Q: My target is an Rrf2 family transcriptional regulator from Chloroflexota: MGLSRRADYGVRAMVEIASLPPDTRAVIPEIAARQGIPRVFLAKIIPKLAKAGLLRTSRGVSGGVALGQPAEEINLRQIIEAVDGPLALNHCSVRPENCPLHSCCPVLEVWCKAQEDLNRRLESTRLSDLVRRNRELQGAEKP
My starting binder is a nanobody: EVQLVESGGGLVQAGGSLRLSCVASGITFDGYATAWYRQPPGNERDWVATIMDDETDYADSVKGRFTVSRDNAKNTLYLQMNSLEPEDTATYYCWDNYYRIWGQGTLVTVSS

Folding the sequences together gives this model.
């Protein structure tokens, strides 16, 4: 199992936007250029993040995107789920009642606990922490 | 071990053409975006072109003159540069979005 490209680029876009100076609004072409991804692909991700309240978008002369909430109030689980829905270790670990073996499978109990641990780690990872750590690992370097 | 190596740069007269190549080693392209950036003398790196799957995107300054392509079987990214102008003079860098690595660059000089 791994993150989809959409979820991965969604996280990267959020870190990019959160890294901008205060009161700076980003525009999709600039984000796409800095991340090295096609504008059309990024344009498909931004609305999902905005629908989840993680970004604010505006149109017109002063248009662009900005965080919809403070970076310290946004966690990694919110970003991933806004783009791709729940990140599951397997089908049964999110909806155990949908697994034909849920009542008699001791391995399912292990998957459910692992899923809880994954969710907890994603929830405890703040966007602000990612921004800070990204700066530590790469300095002020951009893509 | 993991690296991108650009080649194909050189001196060319205005109006001419060059084709740059970027060969990946130690990694394979796996569906994430790869891109060309350039750094004119004394300036910041500027984005030039991106390819992801069949999607391409270009900076306005090169649109219609440059074509990016990728051959995943050869692990190689290309940039075809036509109608070159002195303003295209720069060190051109290959960027892999998944591994977030740069190549060492290849210098393109366009004389008038």
């Amino acid at each position: 199992m791994g993150l989809s490209r959409r979820a991965d680029y969604g996280v990267r876009a959020m870190v990019e936007i959160a890294s901008l100076p205060p009161d700076t609004r980003a525009v999709i072409p600039e984000i796409a250029a800095r991340q090295g991804i096609p504008r059309v692909f990024l344009a498909k991700i931004i609305p999902k993040l905005a629908k989840a309240g993680l970004l604010r978008t505006s149109r017109g002369v002063s248009g662009g995107v900005a965080l919809g909430q403070p970076a310290e109030e946004i966690n990694l689980r919110q970003i991933i789920e806004a783009v791709d829905g729940p990140l599951a270790l397997n089908h049964c670990s999110v909806r155990p009642e949908n697994c034909p073996l849920h009542s008699c499978c001791p391995v399912l109990e292990v998957w459910c606990k692992a899923q809880e641990d994954l969710n907890r780690r994603l929830e405890s990872t703040r966007l602000s922490d990612l921004v800070r750590r990204n700066r530590e690992l790469q300095g002020a370097e951009k893509p | 071990e993991v690296q991108l190596v650009e080649s194909g740069g050189g001196l060319v007269q205005a109006g001419g053409s060059l084709r740059l190549s970027c060969v990946a080693s130690g990694i394979t392209f796996d569906g994430y975006a790869t891109a060309w950036y350039r750094q004119p003398p004394g300036n910041e790196r500027d984005w030039v072109a991106t390819i992801m799957d069949d999607e391409t995107d270009y900076a306005d300054s090169v649109k219609g003159r440059f074509t990016v392509s990728r051959d995943n079987a050869k692990n190689t990214l290309y940039l075809q540069m036509n109608s070159l102008e002195p303003e295209d003079t720069a060190t051109y860098y290959c960027w892999d979005n998944y591994y977030r690595i740069w190549g060492q660059g290849t210098l393109v000089t366009v004389s008038s």
Where do they meet?

A: Mainly at target R5, D8, Y9 and R12, in a helix, and along target A33 to F41, which includes the G36, I37 and P38 loop. The binder's CDR1 faces the helix, CDR2 covers the loop and reaches target R5, and CDR3 meets target Y9 and R12, with framework residues contributing too. Numbering is sequential along each chain, not by an antibody scheme. All structures and binding outcomes here are computed rather than measured.

Q: Should I expect the swap Y98V to leave binding intact, or change it?

A: Leave it intact, by the prediction. Binder Y98 in CDR3 only grazes target R12, and valine makes no lasting contact, so the ring seems to contribute little. The starting design remains the parent sequence, the best so far, on which each variant is built.

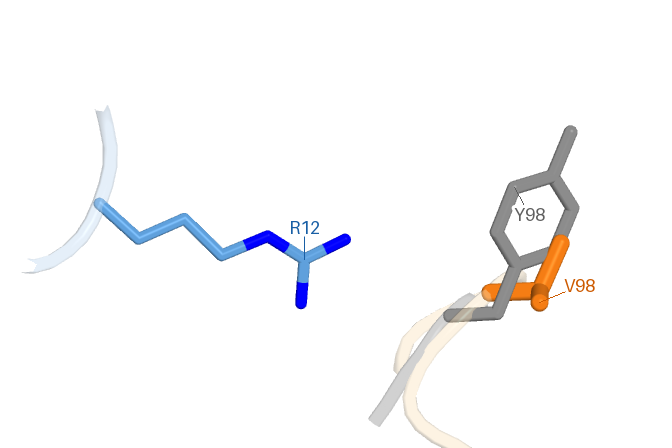
Binder Y98V beside target R12, with the old side chain gray, the new one orange and target residues blue. In every panel, a dashed line is a polar contact in that particular model; a bond that most other predictions lack is treated as absent in the text.

Q: Relative to the parent sequence, would Y32F/D53Y be expected to raise or lower binding?

A: Lower it, most likely, and by a lot. Binder Y32 in CDR1 rests against target R5, D8 and Y9 and hydrogen-bonds to D8, while binder D53 in CDR2 forms a salt bridge with target R5. The variant has no reliable modelled placement. Removing both the hydroxyl and the negative charge plausibly costs those polar links, though neither swap can be blamed alone.

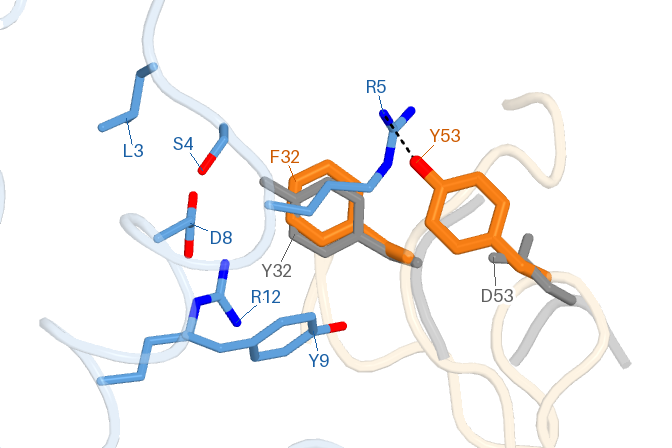
Binder Y32F/D53Y with target L3, S4, R5, D8, Y9 and R12.

Q: Would ordering A33Q give me a better binder than I have now?

A: No, it is predicted to be far worse. Binder A33 in CDR1 nestles against target I37, and its backbone hydrogen-bonds to target Y9. With glutamine, the binder's position becomes uncertain. The longer, polar side chain may not fit where the backbone comes so close to the target.

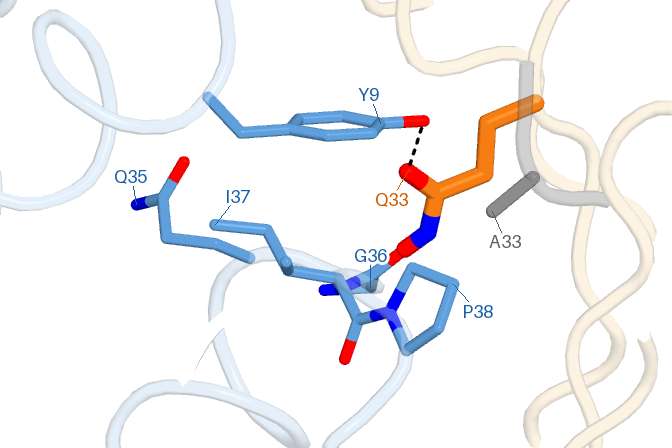
Binder A33Q with target Y9, Q35, G36, I37 and P38.

Q: Would Y32S/A33G hurt how this binder sticks to the target?

A: Yes, it's predicted to hurt badly. Serine removes the ring lying against target R5, D8 and Y9, and glycine removes the methyl group against target I37. No trustworthy bound arrangement emerges. Lost packing and a floppier CDR1 are reasonable explanations, but each swap's share is unknown.

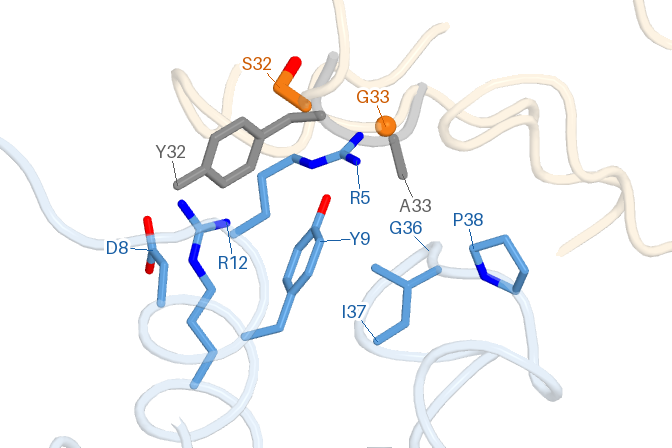
Binder Y32S/A33G, laid onto the parent's pose, with target R5, D8, Y9 and I37 among the residues drawn.

Q: I am deciding which designs to keep, so should the T50V variant bind worse than the parent sequence?

A: Yes, it is expected to bind worse. At binder position 50 in CDR2, both threonine and valine sit against target G36, I37 and P38, so the contacts don't explain the drop. The two are similar in shape, which suggests that threonine's hydroxyl suits the loop's polar backbone better than a methyl group does.

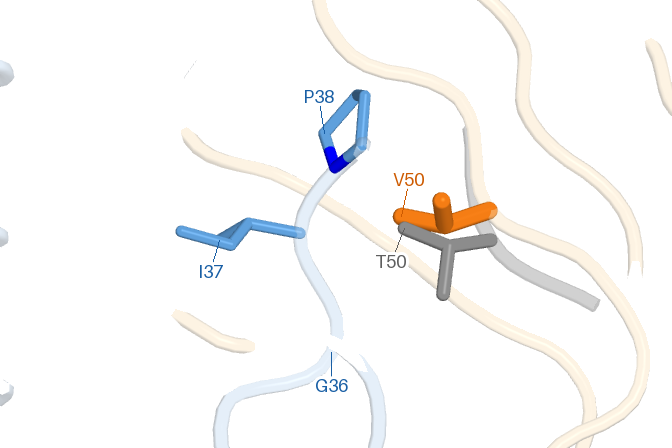
Binder T50V with target G36, I37 and P38.

Q: Should I expect A33L/Y98H to leave binding intact, or change it?

A: Change it, much for the worse, according to the prediction. In the parent sequence, A33 meets target Y9 and I37, whereas Y98 only brushes target R12. The variant cannot be placed with confidence. Crowding by leucine is the likelier cause, given the single swaps at these positions, but histidine's effect is not isolated.

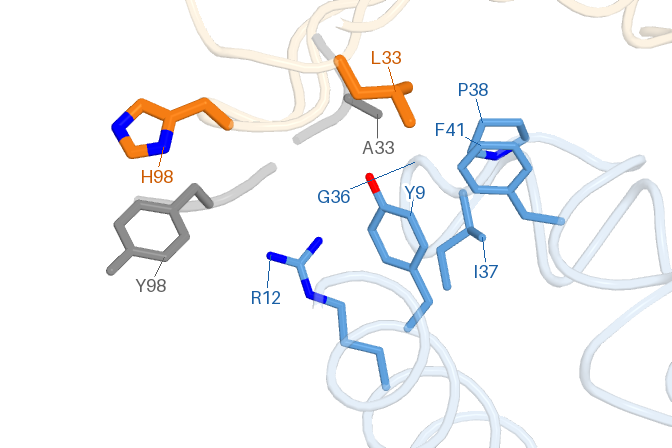
Binder A33L/Y98H with target Y9, R12, G36, I37, P38 and F41.

Q: Would G31V be expected to raise or lower binding relative to the parent sequence?

A: Neither; predicted binding is about the same. Binder position 31 in CDR1 hydrogen-bonds to target R5 through its backbone, and valine keeps that bond. Binder M52 also gains contact with target R5, without a clear benefit. The starting design is still the parent sequence.

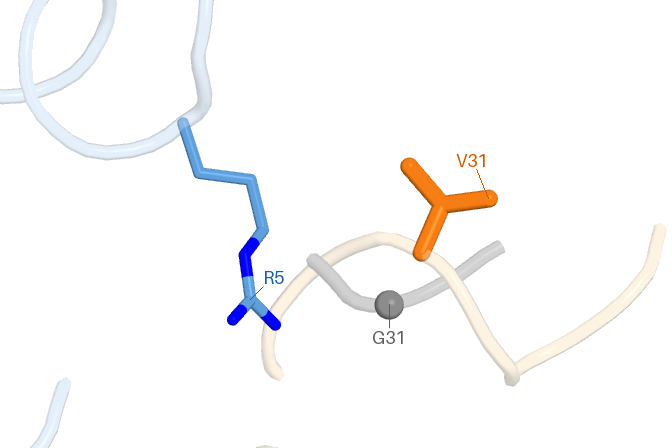
Binder G31V beside target R5.

Q: Would ordering G31N give me a better binder?

A: Yes, a better one by the prediction, and it becomes the parent sequence. The backbone hydrogen bond to target R5 is there before and after, so the contacts don't account for the gain. Asparagine may favor a useful loop shape or suit the polar surroundings. Simply replacing glycine seems insufficient, since valine brings no gain.

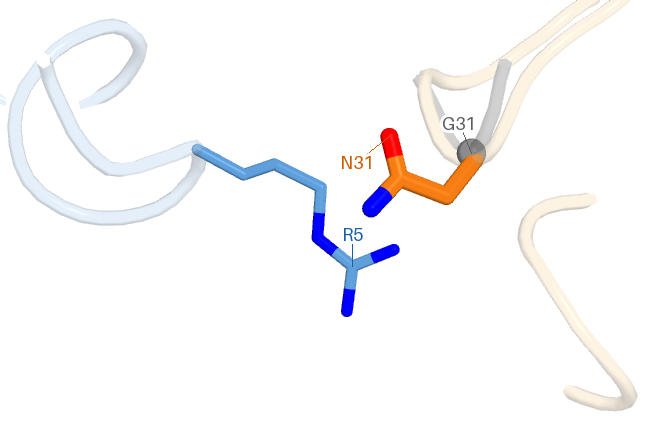
Binder G31N beside target R5.

Q: Would D53E/R100I hurt how the binder sticks?

A: No, no real effect is predicted. Binder E53 keeps the salt bridge to target R5. In CDR3, isoleucine removes a positive charge close to target R12 and only skims that residue, while framework W102 gains contact with target K142. Easing charge repulsion might seem helpful, but the pair shows no net advantage and is not carried forward.

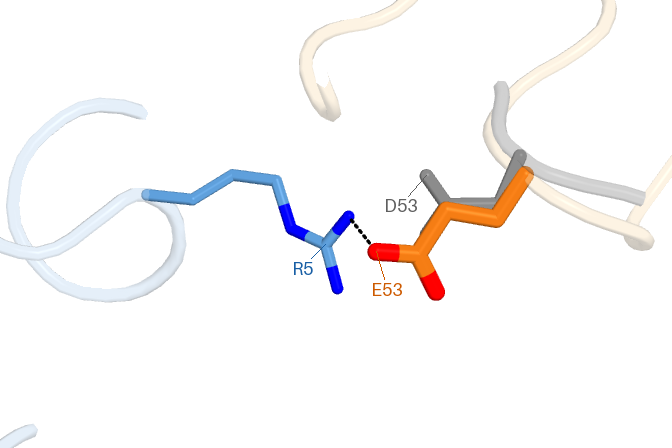
Binder D53E beside target R5.

Q: Should the A33P/D53G variant bind worse than the parent sequence?

A: Yes, far worse in the prediction, with no dependable bound position. Proline lacks an amide hydrogen and constrains the backbone, which could disrupt binder A33's hydrogen bond to target Y9 and its fit against target I37. Glycine removes the charge that pairs with target R5. Either or both could be responsible.

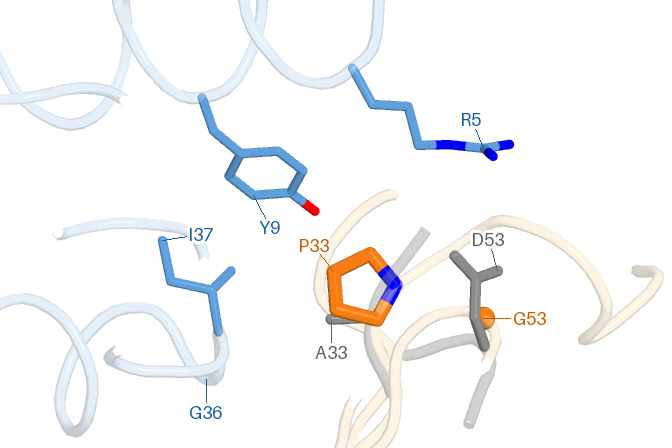
Binder A33P/D53G with target R5, Y9, G36 and I37.

Q: Should I expect T28I/F29Y to leave binding intact, or change it?

A: Change it, with a large predicted loss. Neither binder T28 nor F29 touches the target consistently, yet the variant's placement is unreliable. Direct contacts offer no explanation. These CDR1 residues may help shape the loop that presents binder positions 31 to 33.

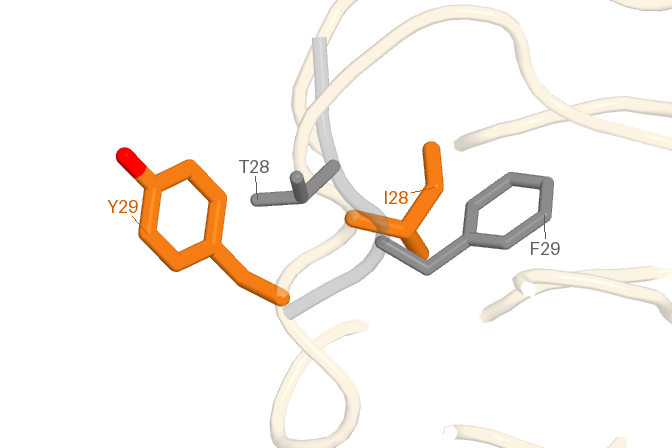
Binder T28I/F29Y, with no target residue near enough to draw.

Q: Relative to the parent sequence, would N31T/T50S raise or lower binding?

A: Raise it, the prediction says, and both swaps enter the parent sequence. Binder T31 keeps the backbone bond to target R5. Binder T50 hydrogen-bonds to the backbone of target G36 in the G31N design, and serine preserves that bond. It still rests against target I37 and P38, while packing against G36 passes to binder A35. A smaller side chain with a hydroxyl may let the loop settle better, although neither swap is tested alone.

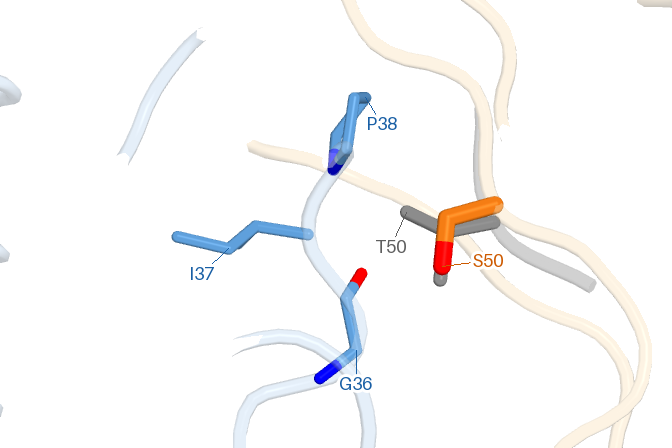
Binder T50S with target G36, I37 and P38.

Q: Would ordering D53A give me a better binder than I have now?

A: No, a worse one is expected. Binder D53 forms a salt bridge with target R5, whereas alanine has no stable contact with the target. Because this swap stands alone, it is the most direct evidence that the charge pair contributes.

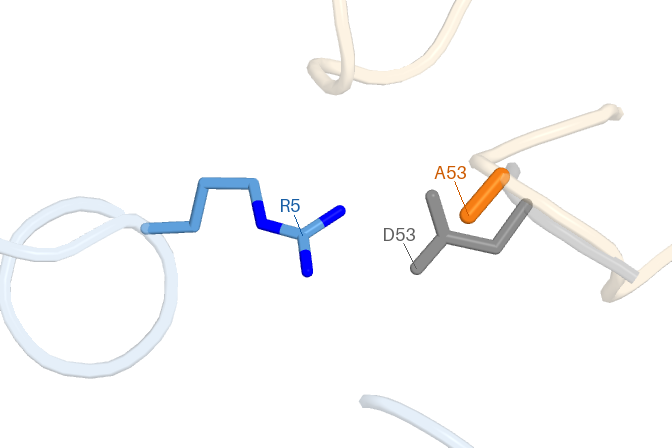
Binder D53A beside target R5.

Q: Would M52F/D53E hurt how the binder sticks?

A: Yes, it's predicted to hurt a great deal. Phenylalanine at binder position 52 touches target R5, Y9, P38 and F41, as methionine does, but E53 loses the salt bridge to target R5. A new bridge from binder E55 to target K44 does not compensate. Since glutamate keeps its bridge in D53E/R100I, the rigid ring may be disturbing the local fit, though the parent sequences also differ.

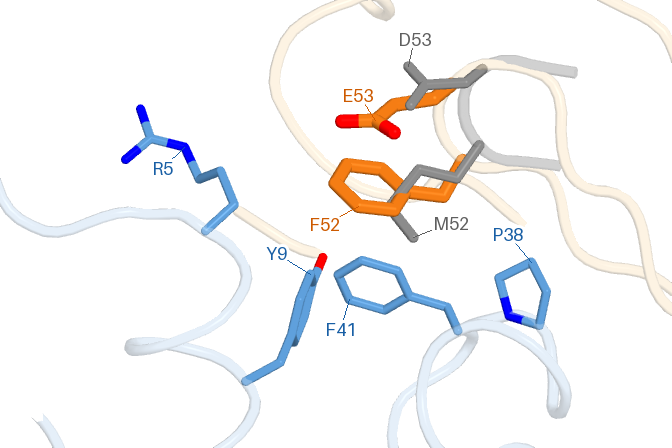
Binder M52F/D53E with target R5, Y9, P38 and F41.

Q: Should the T31N/W95L variant bind worse than the parent sequence?

A: No, it is predicted to bind better, and it is kept. Asparagine returns to binder position 31 with the same backbone bond to target R5. Binder W95 in CDR3, which lies against target P143 in the starting design, only grazes target Q35 in this parent, and leucine makes no persistent contact. The contacts leave the gain unexplained; either swap might act through the binder's own shape.

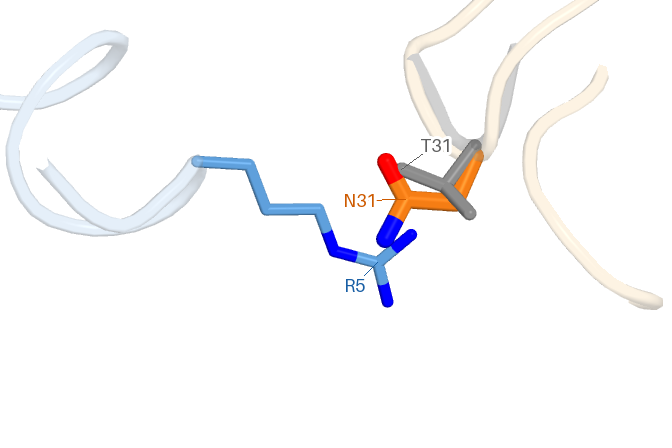
Binder T31N beside target R5.

Q: Which design is best overall?

A: The one carrying G31N/T50S/W95L. Its predicted binding is far better than the starting design's, and its interface is modelled with moderate confidence. Its sequence is: EVQLVESGGGLVQAGGSLRLSCVASGITFDNYATAWYRQPPGNERDWVASIMDDETDYADSVKGRFTVSRDNAKNTLYLQMNSLEPEDTATYYCLDNYYRIWGQGTLVTVSS

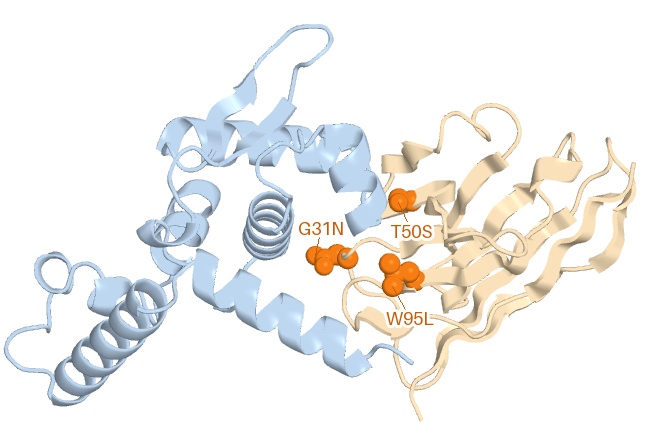
The whole final complex, with the target pale blue, the binder pale orange and side chains that differ from the start as orange spheres.

Q: What does this target want from a binder?

A: The predictions favor close packing backed by hydrogen bonds, with acidic partners for the target's arginines. In CDR1, that means Y32 against target R5, D8 and Y9, and a small alanine at 33 against target I37. Position 31 makes its contact through the backbone, with asparagine favored over glycine.

In CDR2, they favor a small hydroxyl-bearing residue at 50 beside target G36, flexible methionine at 52 against target P38 and F41, and an acid at 53 that reaches target R5. Binder D57 pairs with target R39, binder Y37 and N97 hydrogen-bond to the target backbone around G36, and binder W47 rests on target A33, though no variant probes these.

The predictions argue against glutamine at binder position 33, valine at 50 and alanine at 53. Paired swaps also warn, less directly, against other replacements at binder positions 32 and 33, phenylalanine at 52, and changing T28 and F29 together, even though those two make no lasting contact with the target.